Designing a minibinder for a heme-binding protein from Cloacibacillus porcorum

The surface this binder covers is a patchwork of helix and loop on a heme-binding protein from Cloacibacillus porcorum. Leucines, isoleucines and a valine lie among charged side chains and exposed stretches of backbone. The binder has 65 residues and lays two helices across the patch.

Target sequence: MAINLEKALQIMTRARLASEKMGVLMSFAIFNDKQDLILFMRMDGSSGESVRLAQLKALTCLKLCENTDNLAYLVNKENGVLRGIRYDNAISLIGGGKLICDNGTIIGAIGVSGGSETQDIEVAAAALVS

Starting binder sequence: SLSPRQLILADEAEAIYKDDMRPVEELFKSVDYDSDLPALREIREKATDATLKYIRAVLKIVRSN

The two are predicted to dock like this:
């Protein structure tokens, strides 16, 4: 079962409210489990870099079936296990990407970018609270 | 300390690093282009494929507990 627009709008509303409460300008991207973009949202004034990174974070989650903060943790813990990643520009191992699941099944992913890594993680988590 | 299964998975991840990641690193050292040439695009695709393959191998170790 893939995420649809109605569910994506609900998630994006929570993401925007969390970002606003935090006082940070962000970009948000939701992809379905087939890596199709379902919804993209950019707050006025968020950086142009956040537009690309939000999408990369969501896509990375889907390609690796894992949240990007867990992937980032593994890079730091394994001490350069993933050193070759700098030659790639199609994935992002920065926190703020989270899988969207329904009963243990991946239905999509959200990517959040524009704040610090910690802020992006917190907003992505708040967006998926149900 | 790693379990016997984790040791096998670690050997597999190391092999992927040596066989897939290292060749990509060497290719980038030998190509110093600033443009989006077709050869660089192919090398970048190989880099993405190798990186995903390696990360998946590492994730198997983490998830094998």
């Amino acid at each position: 079962m893939a995420i649809n627009l109605e569910k994506a709008l609900q998630i994006m509303t929570r993401a925007r409210l969390a970002s606003e409460k935090m006082g940070v300008l962000m970009s948000f991207a939701i992809f379905n489990d087939k890596q199709d973009l379902i919804l993209f949202m950019r707050m006025d004034g968020s950086s142009g870099e956040s537009v690309r990174l939000a999408q990369l974070k969501a896509l990375t989650c889907l390609k690796l079936c894992e949240n990007t903060d867990n992937l980032a943790y593994l890079v730091n813990k394994e001490n350069g296990v993933l050193r070759g990643i700098r030659y790639d520009n199609a994935i992002s191992l920065i926190g703020g990407g989270k899988l969207i699941c329904d009963n243990g099944t991946i239905i999509g992913a959200i990517g959040v970018s524009g704040g610090s890594e910690t802020q992006d993680i917190e907003v992505a988590a708040a967006a998926l609270v149900s | 300390s790693l379990s016997p299964r984790q040791l096998i998975l670690a050997d597999e991840a190391e092999a992927i690093y040596k066989d897939d990641m290292r060749p990509v690193e060497e290719l980038f050292k030998s190509v110093d282009y600033d443009s989006d040439l077709p050869a660089l695009r192919e090398i970048r695709e190989k880099a993405t494929d190798a990186t995903l393959k390696y990360i998946r191998a590492v994730l198997k170790i983490v998830r094998s507990n």

At the start, the binder's first helix touches target G84 and Y87, while its second runs from target D88 past L64 to L74. Each candidate adds substitutions to the running best, initially this design. All structures and binding effects here are computed estimates that experiments would have to confirm.

Carrying F28Y, A47P and I55F, the modelled complex appears less stable than the running best. Binder F28 and A47 originally rest against target Y87, and binder I55 against target L64. The candidate has no reliable pose, but proline may disturb the second helix, and phenylalanine may crowd its neighbours.

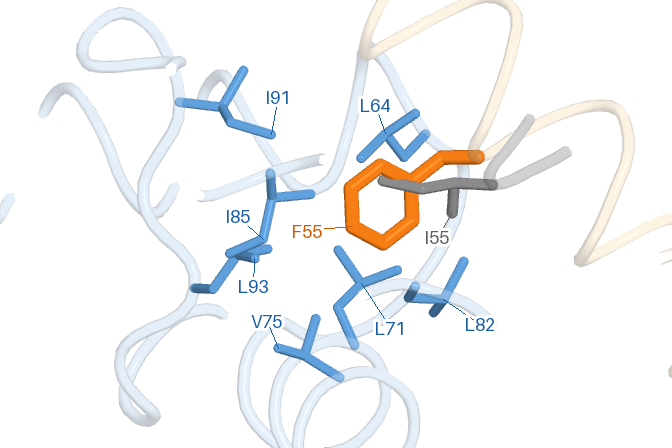
I55F near target L64, L82 and I85, with the old side chain gray, the new one orange and target residues blue. The close-ups each come from a single predicted structure, whose polar contacts are dashed; the text goes by what most predictions agree on, which may be fewer bonds.

The candidate with Y17E, I55M and R63I is predicted to lower affinity sharply. Binder Y17 only grazes target V81 beforehand, whereas binder R63 forms a salt bridge with target E66 and a hydrogen bond to the C65 backbone. The new contacts are uncertain, though an isoleucine side chain can make neither bond.

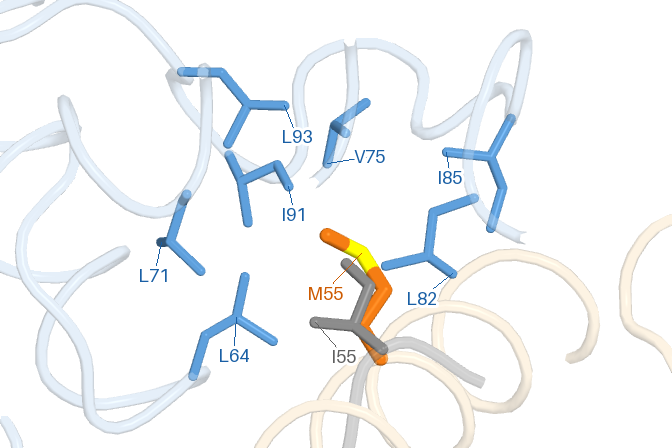
I55M among target L64, L71, L82 and I85.

With F28L, L52A and I55T, binding drops steeply, according to the model. Binder L52 normally lies against target K63 and L64, with binder I55 a helical turn away. No dependable placement emerges, but all three substitutions remove nonpolar surface, which may leave the target less well covered.

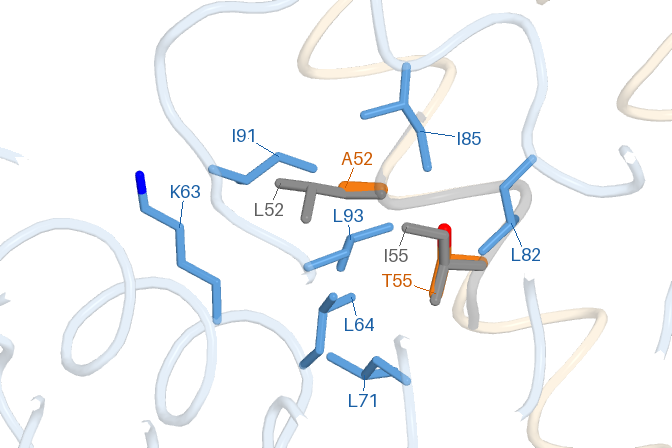
I55T and L52A, laid onto the earlier pose, near target K63, L64 and I91.

The sequence containing L52V, Y54M and L59Q is expected to bind more loosely. All three sit on the second helix, where Y54 meets target V81 and L59 meets target L71. The new arrangement is unresolved, though polar glutamine is plausibly a poor partner for a leucine.

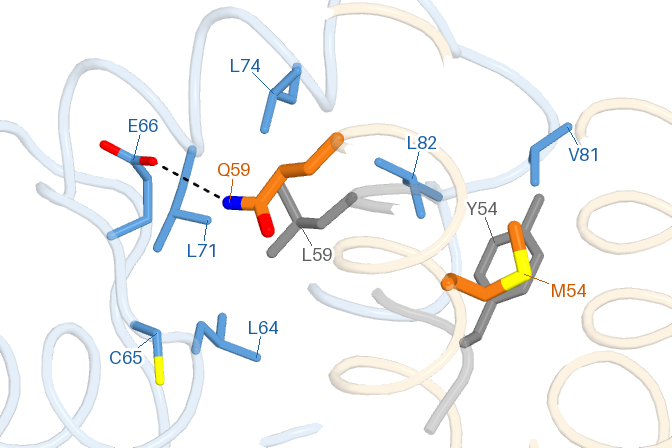
L59Q and Y54M near target L71, L74 and V81.

For I16T, Y33P and K53A, predicted affinity is far higher, and this candidate becomes the running best. The positions lie in the first helix, the connecting loop and the second helix, and none touches the target steadily before or after. Yet the pose shifts. Binder L2 reaches target V81, and binder Y17 settles against target I85 and hydrogen-bonds to the R86 backbone. Binder F28, Y54 and V62 give up contacts with target Y87, V81 and L74, respectively. Proline might stiffen the loop, but the contacts do not reveal which substitution is responsible.

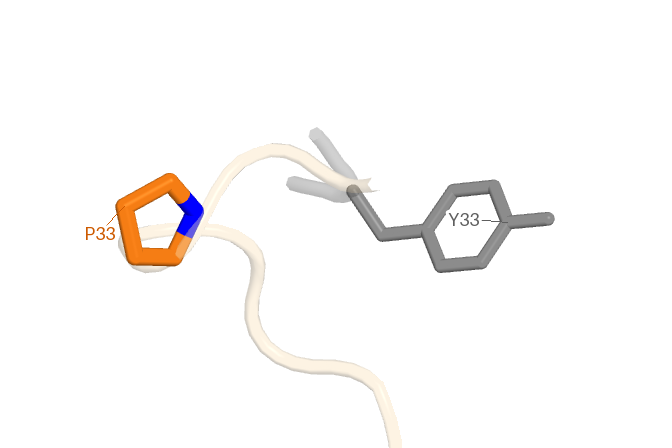
Y33P, with the old binder laid onto the new pose and no target residue close enough to draw.

With D11Q, T51V and Y54S added, the computed complex looks much less stable than the new running best. Binder Q11 loses the salt bridge to target R83. Binder Y54 had covered target L82 and I85 and bonded to the R83 backbone, while serine merely brushes I85. Binder V51 gains packing, but the pose shifts and binder T48 loses its hydrogen bonding to target D88. The added packing apparently cannot make up for these losses.

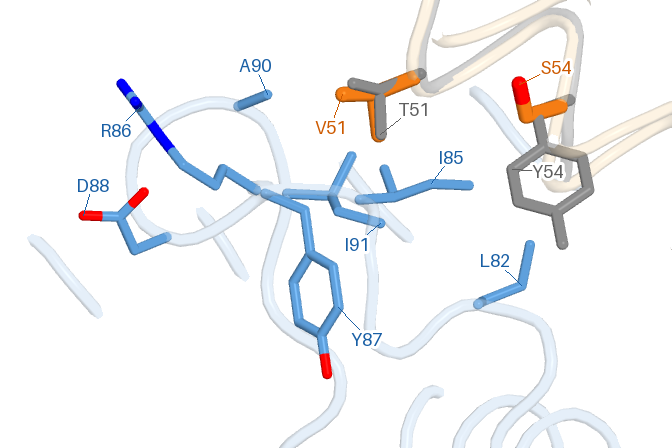
T51V and Y54S beside target L82, I85, Y87 and I91.

The combination of L2Y, M21Y and V58F is predicted to be strongly affinity-lowering. Binder position 2 lets go of target V81, position 21 moves from target R86 to I85, and position 58 leaves target V81 and L82 for L74. The bulky rings may drive the accompanying shift in pose, which costs binder Y17 and E25 their bonds to target R86.

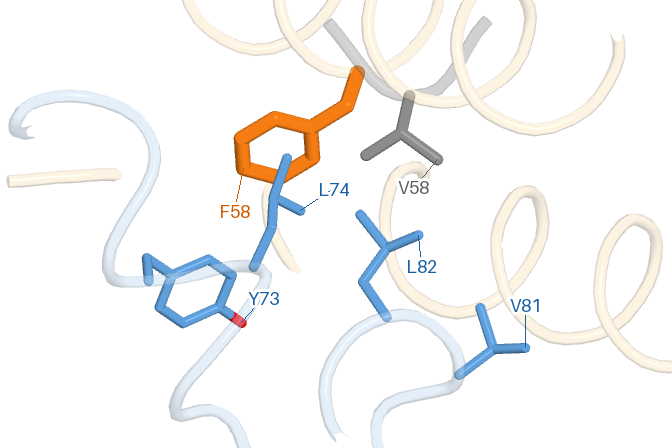
V58F near target Y73, L74, V81 and L82.

Next come Y17Q, Y54V and V58Y, and modelled binding falls heavily. In the running best, both binder tyrosines lean on target I85 and hydrogen-bond to the loop's backbone. The candidate cannot be placed with confidence, but losing both rings while enlarging binder V58 probably spoils the fit against that loop.

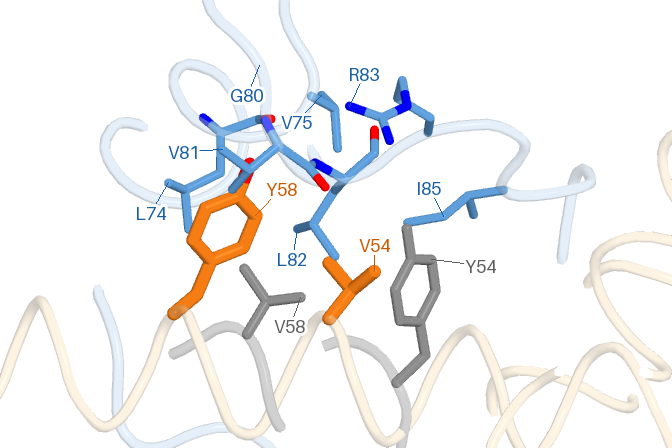
V58Y and Y54V, laid onto the earlier pose, near target V81, L82 and I85.

A sequence with E14D, Y17L and I55V is expected to bind far more loosely. Binder E14 pairs with target R83, and binder I55 nestles among target L64, L82, I85 and L93. Each replacement is smaller, and leucine lacks tyrosine's hydroxyl. Lost reach is a reasonable guess, with no trustworthy pose to check it against.

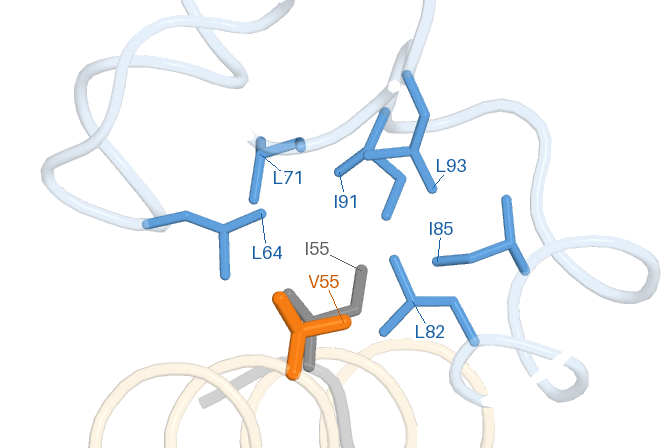
I55V among target L64, L82, I85 and L93.

For Y54N, V58I and L59A, computed affinity is much lower than the running best's. Binder L59 spans target E66, L71 and L74, a distance alanine is unlikely to cover, and asparagine lacks the broad ring of binder Y54. Thinner packing may be the cause, although the new geometry is uncertain.

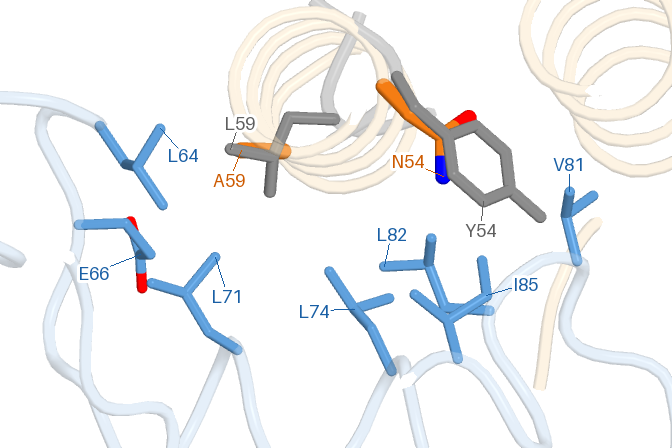
Y54N and L59A near target L71, L74, L82 and I85.

Carrying E14D, E25R and I55M, the modelled complex appears far less stable. Binder D14 keeps the salt bridge to target R83, but R25 loses the one to target R86, as expected when like charges meet. Binder M55 trades target L82 and L93 for I91, and binder T48 stops hydrogen-bonding to target D88. Both charge and shape may contribute.

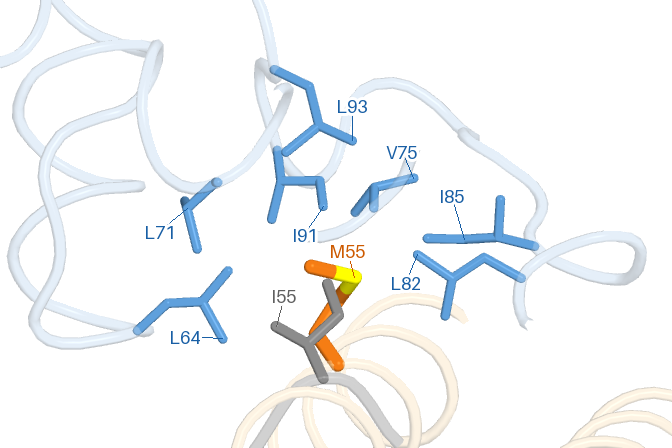
I55M beside target L64, L82, I85, I91 and L93.

The candidate with D11W, T48R and T51H is predicted to weaken affinity greatly. It removes the acid that pairs with target R83 and replaces two compact threonines, one bonded to target D88 and the other touching target I91. No convincing pose results, and the larger side chains may simply lack room.

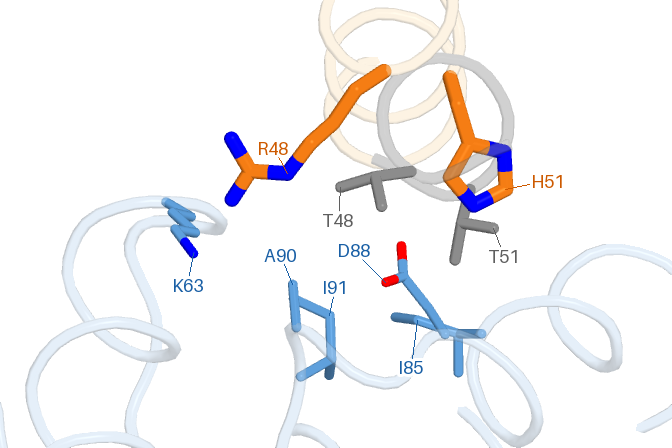
T48R and T51H near target I85, D88 and I91.

With Y54F, V58L and R63D, binding drops sharply in the model. Binder F54 still touches target L82 but has no hydroxyl for the R83 backbone, and binder L58 exchanges target L82 for L74. Binder D63 loses the arginine's bonds to target C65 and E66, and its negative charge may repel that glutamate.

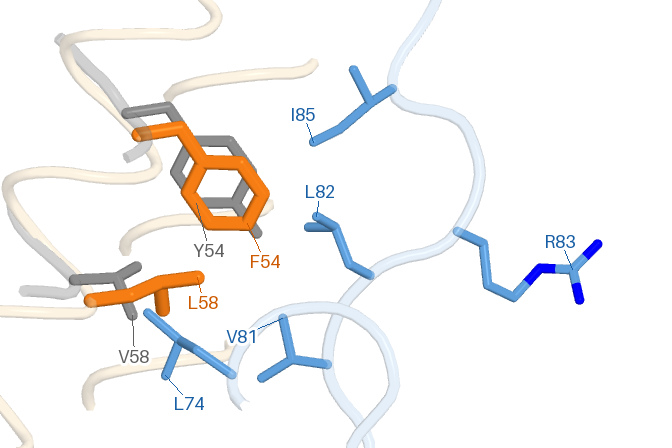
Y54F and V58L near target L74, V81, L82 and R83.

The sequence containing L2V, Y17R and R56K is expected to bind much more loosely. Binder V2 loses target V81, and binder R17 leaves target I85 and R86 to skim G80 and V81. Binder K56 rests on target L64 without arginine's hydrogen bond to the K63 backbone, so keeping a charge does not guarantee keeping a contact.

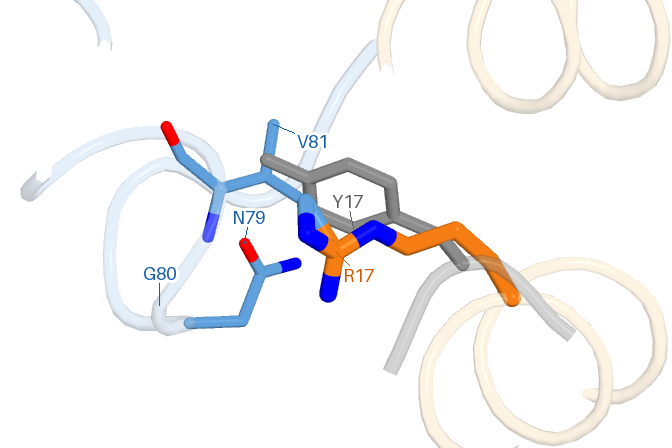
Y17R near target N79, G80 and V81, with the old binder laid onto the new pose.

For Y17F, E25R and I55E, predicted affinity is far lower. The first two remove the hydroxyl and the acid that suit target R86, while the third puts a charge where isoleucine sat among nonpolar target residues. Burying glutamate there would probably be costly, though the model settles on no clear pose.

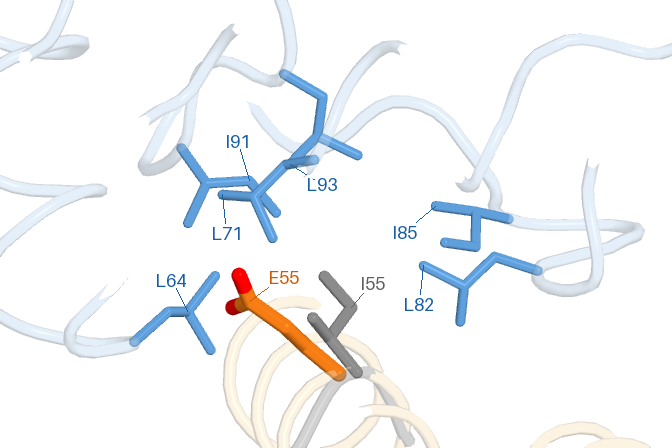
I55E, laid onto the earlier pose, among target L64, L82, I85 and L93.

With E25K, R56M and V58I, the computed complex appears much less stable. Binder I58 keeps valine's contacts with target V81 and L82. However, binder K25 loses the salt bridge to target R86, and binder M56 and Y17 lose their bonds to the target backbone at K63 and R86. These polar losses seem the likelier explanation.

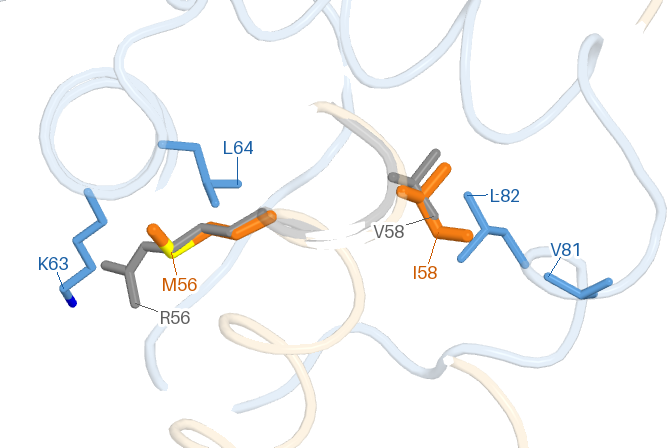
V58I and R56M beside target K63, L64, V81 and L82.

The combination of E14M, E25D and P38E is predicted to enhance affinity, and it becomes the running best. Binder M14 gives up a salt bridge to lie along target R83 and G84, while binder D25 keeps the bridge to target R86. Binder position 38 has no steady target contact either way. Binder Y17 gains packing on target G84 and R86, and binder Y54 now bonds to the target backbone at G84 instead of R83. A snugger fit around this loop may explain the gain, but no single substitution can claim it.

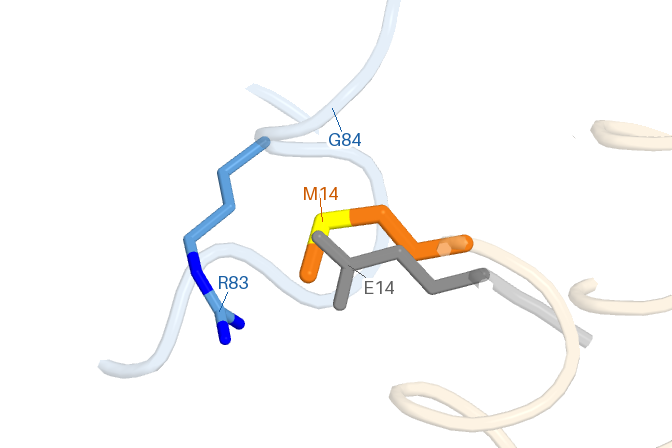
E14M beside target R83 and G84.

With Y54M, R56W and R63W, modelled binding falls steeply. The original side chains all hydrogen-bond to the target backbone: binder Y54 at target V81 and G84, R56 at target K63, and R63 at target C65. The largely nonpolar replacements seem unlikely to reproduce that pattern, though their placement is unreliable.

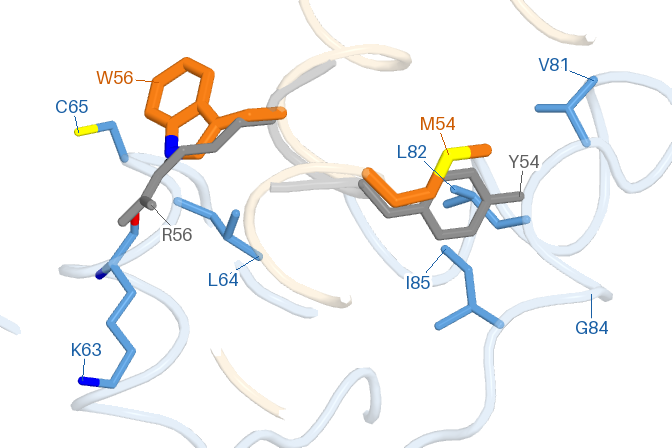
Y54M and R56W near target K63, V81, G84 and I85.

The sequence containing L2Y, M14E and L40A is expected to bind about as tightly as the running best, which stays in place. Binder Y2 keeps contact with target V81, binder E14 touches target G84 but no longer R83, and binder position 40 stays off the interface. Small packing gains elsewhere may offset a lost bond from binder Y54 to target V81. The result suggests that methionine at position 14 is not essential.

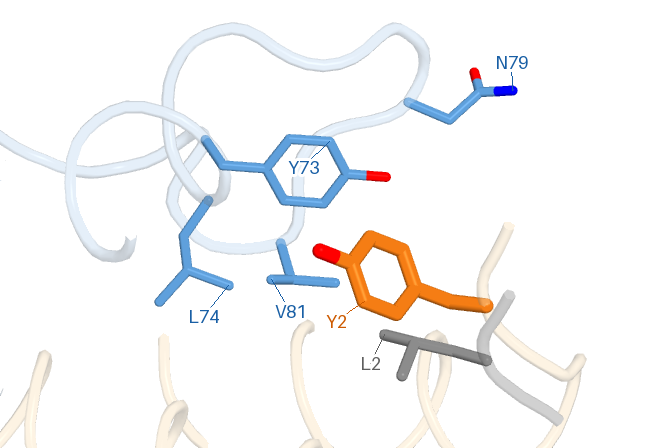
L2Y near target Y73, L74, N79 and V81.

The best design overall carries I16T, Y33P and K53A together with E14M, E25D and P38E. It is predicted to bind far better than the starting design, and its interface is modelled with confidence.

Final binder sequence: SLSPRQLILADEAMATYKDDMRPVDELFKSVDPDSDLEALREIREKATDATLAYIRAVLKIVRSN

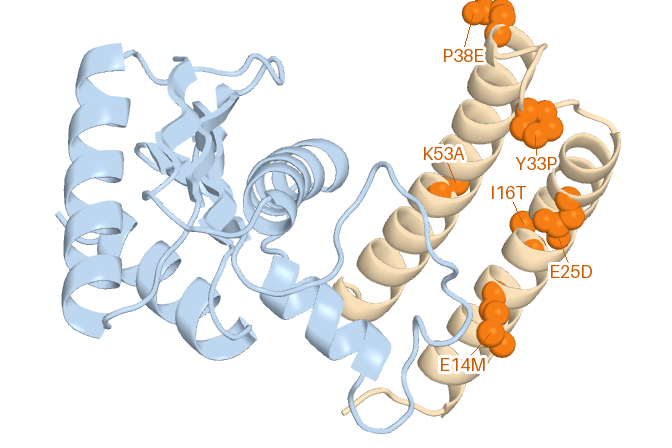
The final complex, with the target pale blue, the binder pale orange and side chains that differ from the start as orange spheres.

For this target, the predictions favor a closely fitted nonpolar core on the binder's second helix. I55 sits among target L64, L82, I85 and L93, supported by L52 on target K63 and L64, a compact V58 on target V81 and L82, and L59 on target L71. They also favor tyrosines at binder positions 17 and 54, whose rings cover the target loop around G84 and I85 while their hydroxyls can bond to its backbone.

Around that core, the favored binder offers acids at positions 11 and 25 for target R83 and R86, threonine at 48 for target D88, and arginines at 56 and 63 for the target's K63 and C65 backbone and E66 side chain. Binder positions 2 and 14 look more tolerant, and positions outside the interface are worth exploring. Because substitutions come in groups, these preferences are inferences, but the predictions argue against a positive charge at binder position 25, extra bulk at 58, a different size or polarity at 55, and replacing either of those tyrosines or arginines.